Mutations in a nanobody modelled against Streptococcus sanguinis FliJ

A lone phenylalanine, set among glutamates, arginines and leucines, marked the helical site on the flagellar protein FliJ of Streptococcus sanguinis that this 119-residue nanobody was modelled to cover. All structures and changes in binding came from computation, not experiment.

Target sequence: MKKQTLEEIEKQSKQTEASLERLSLEKKKLHRKESELFELHLSSLRPLRELQNLAVSAKDSQIYQDLLLDVEGVGIIIEEWGHNRREALKKKETKLQNQLDLLADSRSKLLSETSERKEHG

Starting nanobody: QVKLQESGGGLVQPGESLTLSCAVSVRYFRLYILGWYRQAPGKQREMVASISPGDKTDYLDSVKGRFTVSRDNTKNTVKLQMNSLKPEDTAIYYCNARLPTARGDKNYWGQGTQVTVSS

Predicted complex (target, then binder):
Amino acid sequence: MKKQTLEEIEKQSKQTEASLERLSLEKKKLHRKESELFELHLSSLRPLRELQNLAVSAKDSQIYQDLLLDVEGVGIIIEEWGHNRREALKKKETKLQNQLDLLADSRSKLLSETSERKEHG
Amino acid sequence: QVKLQESGGGLVQPGESLTLSCAVSVRYFRLYILGWYRQAPGKQREMVASISPGDKTDYLDSVKGRFTVSRDNTKNTVKLQMNSLKPEDTAIYYCNARLPTARGDKNYWGQGTQVTVSS
């Protein structure tokens, strides 16, 4: 918007600050969910390793090994999901902070222009 | 290749604090259980603190309330905050990274950093 009032700038700043607050909460929720998922993943591997020790044939051993490798792979999927989500939140945070910086610049420019009109008026 | 690098050791007086840090060069840091171990001359290496992928911590009884372990999953670091240090805390401190796998745990160790507490 090329012509903004001081009131509009301050309203948009407040809305952007509220969005940053919500984003901070979302980052905390992501951390908590990641911690829960990794702890569940960690707790699943030990019983499956014990099951592998009970194999009585080469065929059974291969079936259990394939299962264990699939479950182990879930840890990588959780990590990659968490990484991608974290990067997305970081990009959104950067965008919102840049928006606040632009609003601050617009406010400074508007206040400068108002002062110049009073001096020449 | 897994690489662990400790820093932050030194000489301090009783009651002072130190922060140890360990940089862990691995692809999937979040999968590791991280820990700090120490070994004083003539003694066996003992676990001091550990932190799981789910941020669960465990401590040696003699350091509970004085030491705090933490991990930074964005910088791939684990830290040990050591407060109210005592002469009996004098040891070489080792960073450990343990990867639970389907076939067993893989352990990786740093070179160690000396902590000396003397009056």
């Amino acid at each position: 918007m090329k012509k903004q009032t001081l009131e509009e700038i301050e309203k948009q700043s407040k809305q952007t600050e509220a969005s940053l607050e919500r984003l901070s909460l979302e980052k905390k929720k992501l951390h908590r969910k990641e911690s829960e998922l990794f702890e569940l993943h960690l707790s699943s591997l030990r019983p499956l390793r014990e099951l592998q020790n009970l194999a009585v044939s080469a065929k059974d051993s291969q079936i259990y090994q394939d299962l264990l490798l699939d479950v182990e792979g879930v840890g990588i999927i959780i990590e990659e999901w968490g990484h991608n989500r974290r990067e997305a939140l970081k990009k959104k945070e950067t965008k919102l902070q840049n928006q606040l910086d632009l609003l601050a610049d617009s406010r400074s420019k508007l206040l400068s222009e108002t002062s110049e009109r009073k001096e020449h008026g | 290749q897994v690489k662990l690098q400790e820093s932050g050791g030194g000489l301090v007086q009783p009651g002072e604090s130190l922060t140890l840090s360990c940089a862990v060069s691995v692809r999937y840091f979040r999968l590791y259980i991280l820990g700090w171990y120490r070994q004083a001359p003539g003694k066996q290496r003992e676990m001091v603190a550990s932190i799981s992928p789910g941020d669960k911590t465990d401590y040696l009884d003699s350091v509970k309330g004085r030491f705090t372990v933490s991990r930074d999953n964005t910088k791939n670091t684990v830290k040990l905050q050591m407060n109210s240090l005592k002469p009996e805390d004098t040891a070489i401190y080792y960073c450990n990274a343990r990867l639970p796998t389907a076939r067993g745990d893989k352990n990786y160790w740093g070179q160690g950093t000396q902590v000396t507490v003397s009056s």

Residues were numbered sequentially along each chain, without an antibody scheme. Each variant was built from and compared with the reference, the best design up to that point. All mutations were in the nanobody's binding loops, CDR1 to CDR3.

Leu31Val in CDR1 was paired with Asp105Asn in CDR3. Leu31 had packed against target Phe38 and Gly75, and Asp105 had formed a salt bridge with target Arg49. Set against the reference, the variant was a weaker predicted binder. It could not be placed reliably on the target. Valine has a shorter reach and asparagine lacks the charge, so either mutation may have been responsible.

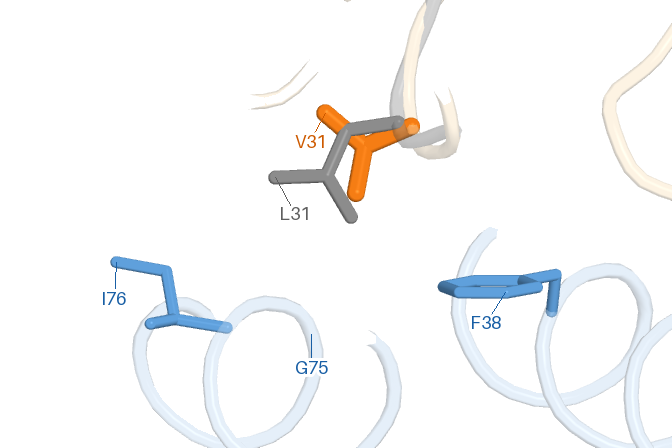
Leu31Val near target Phe38, Gly75 and Ile76, overlaid on the reference pose, with the old side chain gray, the new one orange and target residues blue. Only one of the repeated predictions is pictured each time, with dashes for its possible hydrogen bonds; the text goes by what most predictions agree on, which may be fewer bonds.

Arg103Tyr and Gly104Leu altered neighbouring CDR3 positions, where Arg103 had rested on target Gln65 and Gly104 had only grazed target Arg49. For this pair, binding was expected to fall. No dependable pose emerged. Leucine may have crowded the loop, although its effect could not be separated from that of the tyrosine.

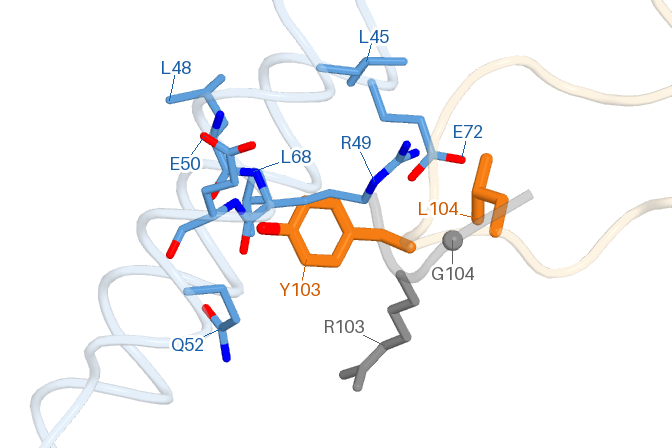
Arg103Tyr and Gly104Leu overlaid on the reference pose, near target Leu45, Arg49, Leu68 and Glu72.

Gly104Phe changed the glycine beside target Arg49 on its own. The model left this nanobody less able to bind FliJ, and its placement was uncertain. Glycine permits backbone angles that other residues resist, so the loop may have needed that freedom or lacked room for a ring.

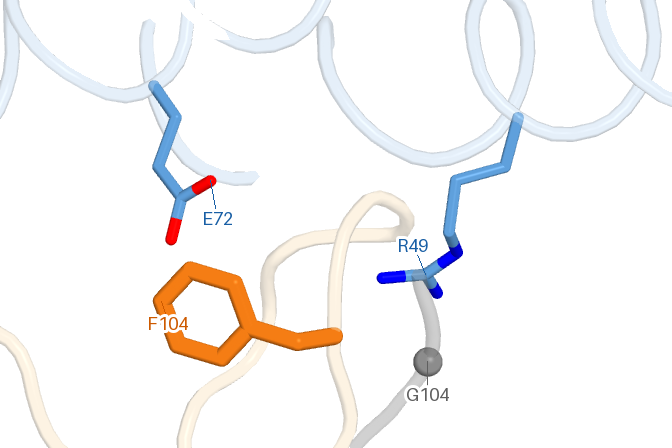
Gly104Phe overlaid on the reference pose, near target Arg49 and Glu72.

Gly54Phe replaced a CDR2 glycine whose backbone was hydrogen-bonded to target Glu39. The variant was computed to be a weaker binder than the reference. It had no reliable pose. A backbone bond requires close approach to the helix, which a bulky side chain plausibly obstructed.

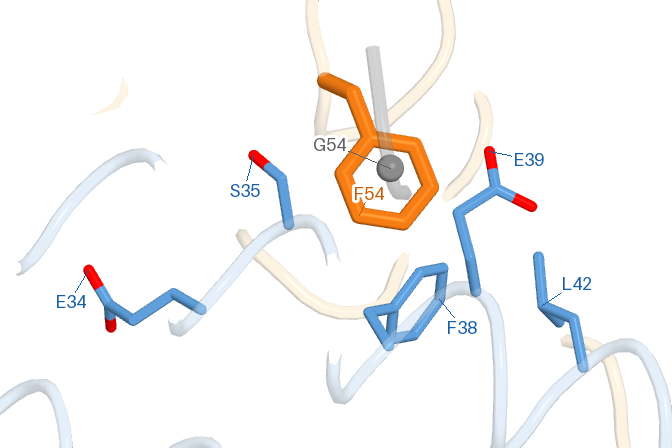
Gly54Phe near target Ser35, Phe38, Glu39 and Leu42.

Tyr28His changed a CDR1 residue that lay against target Ile76 and Glu79 and hydrogen-bonded to target Glu80. For this mutation, the model expected binding to rise. Histidine kept both packing contacts and bonded to Glu79 instead. Its shorter ring may have placed a donor well for that carboxylate. The variant became the reference.

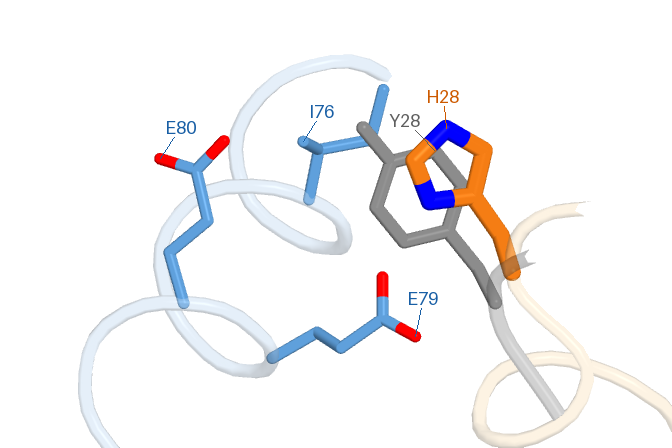
Tyr28His near target Ile76, Glu79 and Glu80.

Asp58Asn in CDR2 was combined with Pro100Leu in CDR3. Asp58 had made no persistent contact, while Pro100 had packed against target Leu42. The pair was predicted to leave the nanobody better able to bind. Asn58 also stayed off the target, but Leu100 reached Leu42, Leu45 and Arg46. Elsewhere, nanobody Asp55 gained a hydrogen bond to target Ser35, and nanobody Pro53 lost contact with Leu42. Broader hydrophobic coverage was a plausible cause, though neither mutation was isolated. Both were carried forward.

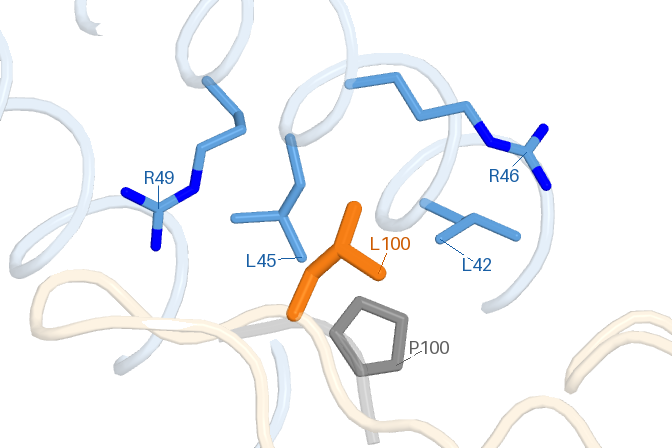
Pro100Leu near target Leu42, Leu45, Arg46 and Arg49.

Arg30Gly removed a CDR1 side chain that, in the reference, packed against target Phe38 and Glu79. The variant was a weaker binder in the model. Glycine hardly reached either residue. Nanobody His28 picked up target Glu80, and nanobody Leu31 picked up Ile76 and Glu79, but these additions apparently did not replace a long, positive side chain lying across an aromatic ring with acidic neighbours.

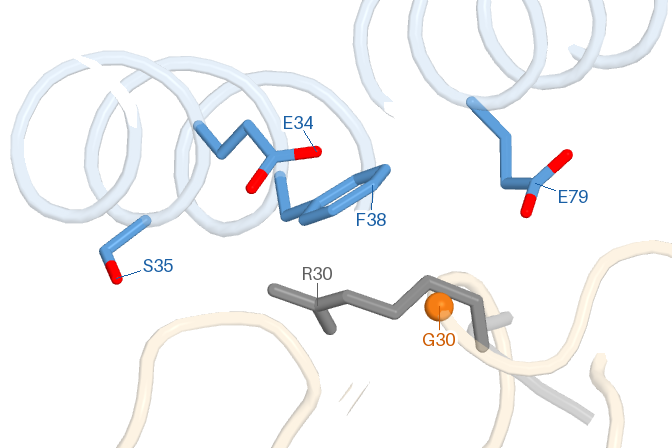
Arg30Gly near target Glu34, Phe38 and Glu79.

Ala102Lys changed a CDR3 residue that sat against target Leu68 and Leu69, with its backbone hydrogen-bonded to target Glu72. Binding was expected to fall sharply, and no credible pose was found. Although lysine might have paired with the glutamate, the space by the leucines probably suited a methyl group much better than a long, charged chain.

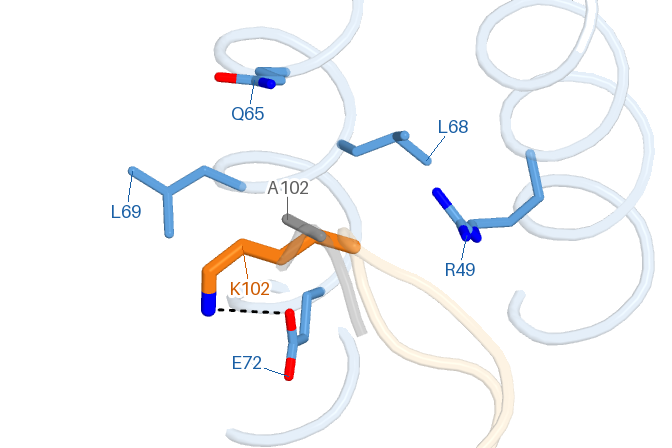
Ala102Lys near target Leu68, Leu69 and Glu72.

His28Tyr and Asn58Asp restored two starting residues. His28 had packed on target Ile76 and Glu79 and bonded to the latter, while Asn58 had no regular partner. The reversions were predicted to leave the nanobody less able to bind. Tyrosine kept the packing without the hydrogen bond, and Asp58 remained out of contact. Nanobody Leu100 lost target Arg46, while Pro53 regained Leu42. The result agreed with the earlier preference for histidine, without excluding a contribution from position 58.

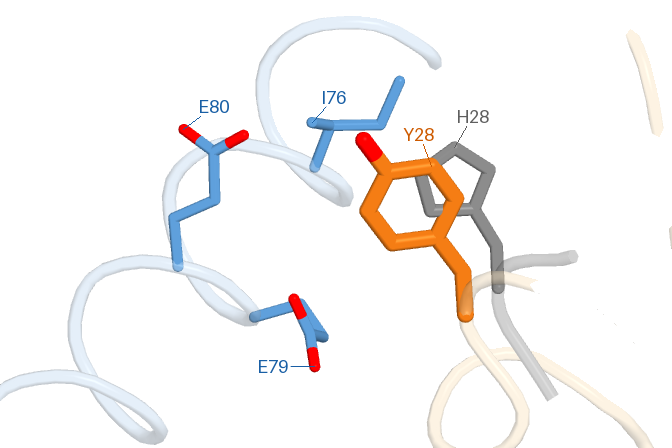
His28Tyr near target Ile76, Glu79 and Glu80.

Leu100Ile and Thr101Ala were introduced together in CDR3. Leu100 had covered target Leu42, Leu45 and Arg46, and the Thr101 backbone had bonded to target Arg49. Relative to the reference, the variant was a stronger predicted binder. Ile100 kept Leu45 and Arg46 but lost Leu42, and Ala101 preserved the backbone bond. These contacts did not explain the gain, which could not be assigned to either mutation. The variant became the reference.

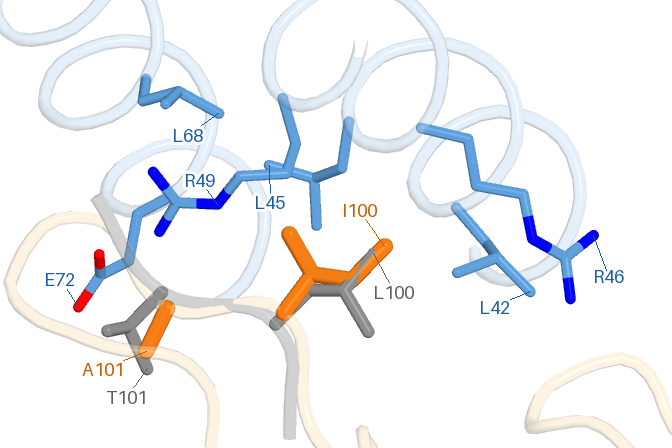
Leu100Ile and Thr101Ala near target Leu42, Leu45, Arg46 and Arg49.

Gly54His placed a polar ring at the glycine whose backbone bonded to target Glu39. The model expected binding to drop steeply. The nanobody's position was no longer well defined. Since histidine and phenylalanine were both unfavourable here, size or backbone strain seemed a likelier cause than polarity.

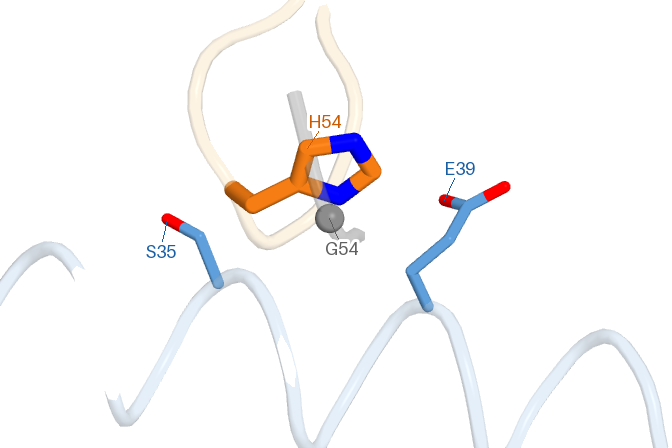
Gly54His near target Ser35 and Glu39.

Ile33Lys in CDR1 accompanied Pro53Val in CDR2. Ile33 had rested on target Leu42, and Pro53 on target Phe38. The variant was predicted to be far less able to bind, with no trustworthy pose. Lysine brought charge to a hydrophobic contact, and valine removed proline's constraint on the loop. Either could have disrupted the fit.

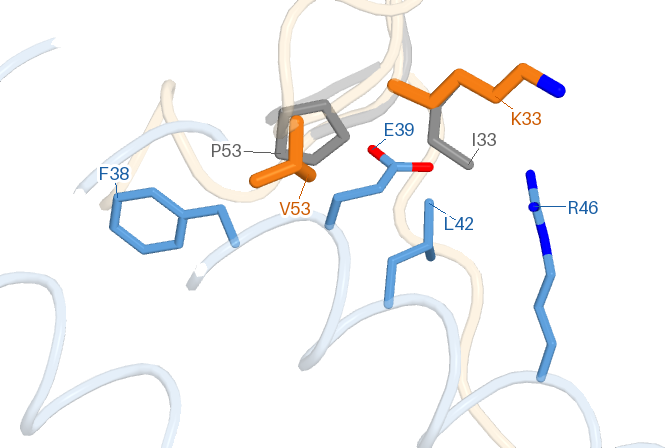
Ile33Lys and Pro53Val overlaid on the reference pose, near target Phe38, Glu39, Leu42 and Arg46.

Ser52Gly and Gly54Glu changed both CDR2 residues that hydrogen-bonded to target Glu39. Against the reference, the variant was a much weaker computed binder. It could not be positioned with confidence. The serine hydroxyl was gone, and a carboxylate had been added near the acidic Glu39. The result fitted a need for glycine at position 54, although the mutations were not separated.

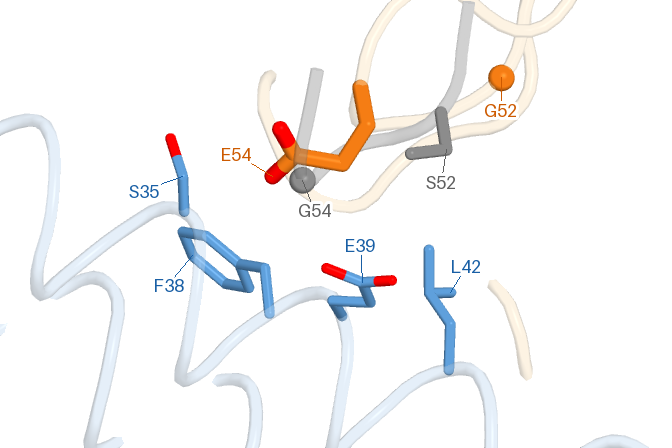
Ser52Gly and Gly54Glu near target Ser35, Phe38, Glu39 and Leu42.

Ile33Phe and Ser52Lys enlarged the residues contacting target Leu42 and Glu39, respectively. For this pair, binding was expected to fall heavily. The model gave no reliable arrangement. A hydrophobic ring near leucine and a positive charge near glutamate were both chemically reasonable, which suggested that one or both were too large for the space.

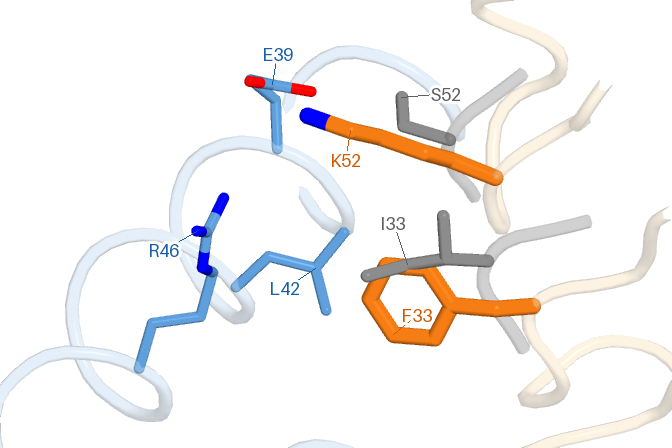
Ile33Phe and Ser52Lys near target Glu39, Leu42 and Arg46.

Lys56Arg changed a CDR2 residue that leaned on target Glu39. The nanobody was predicted to remain about as able to bind. Arginine kept the packing and added a salt bridge to Glu39. Such a bridge may be worth little when it competes with water or involves a carboxylate that already has partners. The reference was retained.

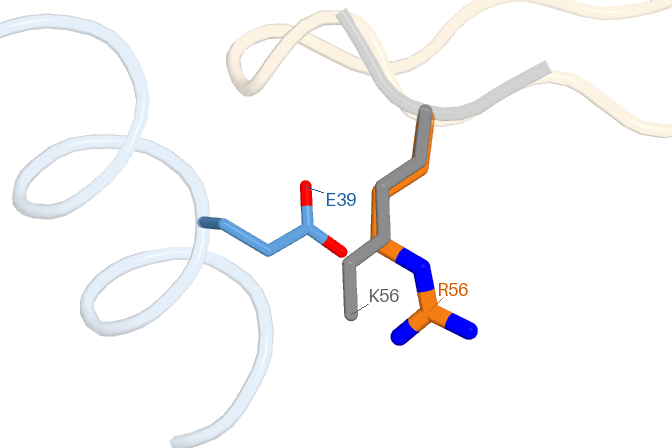
Lys56Arg beside target Glu39.

Lys56His replaced the same contact with target Glu39 by a shorter, largely neutral ring. The variant was a roughly equivalent binder in the model. Histidine still packed against the glutamate, suggesting that positive charge mattered little at this position. Lysine was kept.

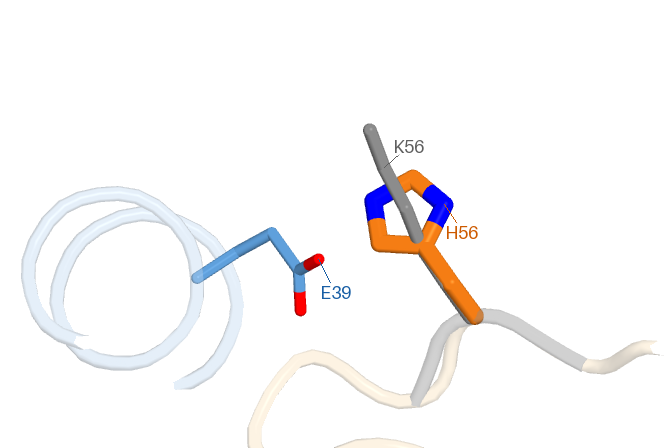
Lys56His beside target Glu39.

Ala101Arg was paired with Arg103Lys in CDR3. The Ala101 backbone had bonded to target Arg49, while Arg103 had only brushed target Gln65 in the reference. Binding was expected to hold. Arg101 preserved the backbone bond and added packing against target Glu72, whereas Lys103 had no lasting contact. Both side chains seemed peripheral, though opposing effects could have cancelled. Neither mutation was adopted.

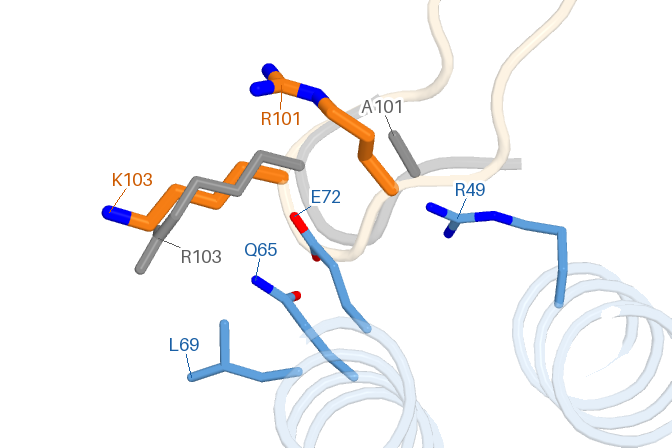
Ala101Arg and Arg103Lys near target Arg49, Gln65, Leu69 and Glu72.

The best design overall was the Leu100Ile and Thr101Ala variant, which differed from the start by Tyr28His, Asp58Asn, Pro100Ile and Thr101Ala. It was predicted to bind far better than the starting nanobody, with moderate confidence in the modelled interface.

Final nanobody: QVKLQESGGGLVQPGESLTLSCAVSVRHFRLYILGWYRQAPGKQREMVASISPGDKTNYLDSVKGRFTVSRDNTKNTVKLQMNSLKPEDTAIYYCNARLIAARGDKNYWGQGTQVTVSS

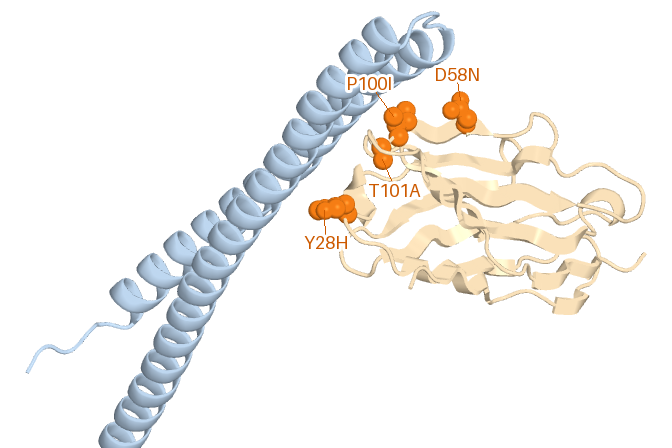
The final complex, with FliJ pale blue, the nanobody pale orange and side chains that differ from the start shown as orange spheres.

Taken together, the predictions favoured close hydrophobic cover of the FliJ helices, bordered by polar contacts. In CDR1, they preferred histidine at position 28 for target Ile76 and Glu79, and arginine over glycine at position 30 for target Phe38. Nanobody Leu31 and Pro53 also covered Phe38, and Ile33 covered Leu42, although these three were only ever changed in pairs. In CDR2, the favoured arrangement kept Ser52 and Gly54 bonded to target Glu39, and Asp55 bonded to target His31 and Ser35. Position 56 accepted lysine, arginine or histidine.

In CDR3, the predictions favoured a branched aliphatic residue at position 100, against target Leu45 and Arg46, and a small residue at position 102, packed on target Leu68 and Leu69 with backbone bonds to Gln65 and Glu72. Target Arg49 was held by the backbone at position 101, whose side chain could vary, and by nanobody Asp105. The changes most clearly disfavoured were large side chains at Gly54, Ala102 and Gly104, and paired substitutions that disturbed Ile33 or Ser52. An added contact, even a salt bridge, did not by itself ensure better predicted binding.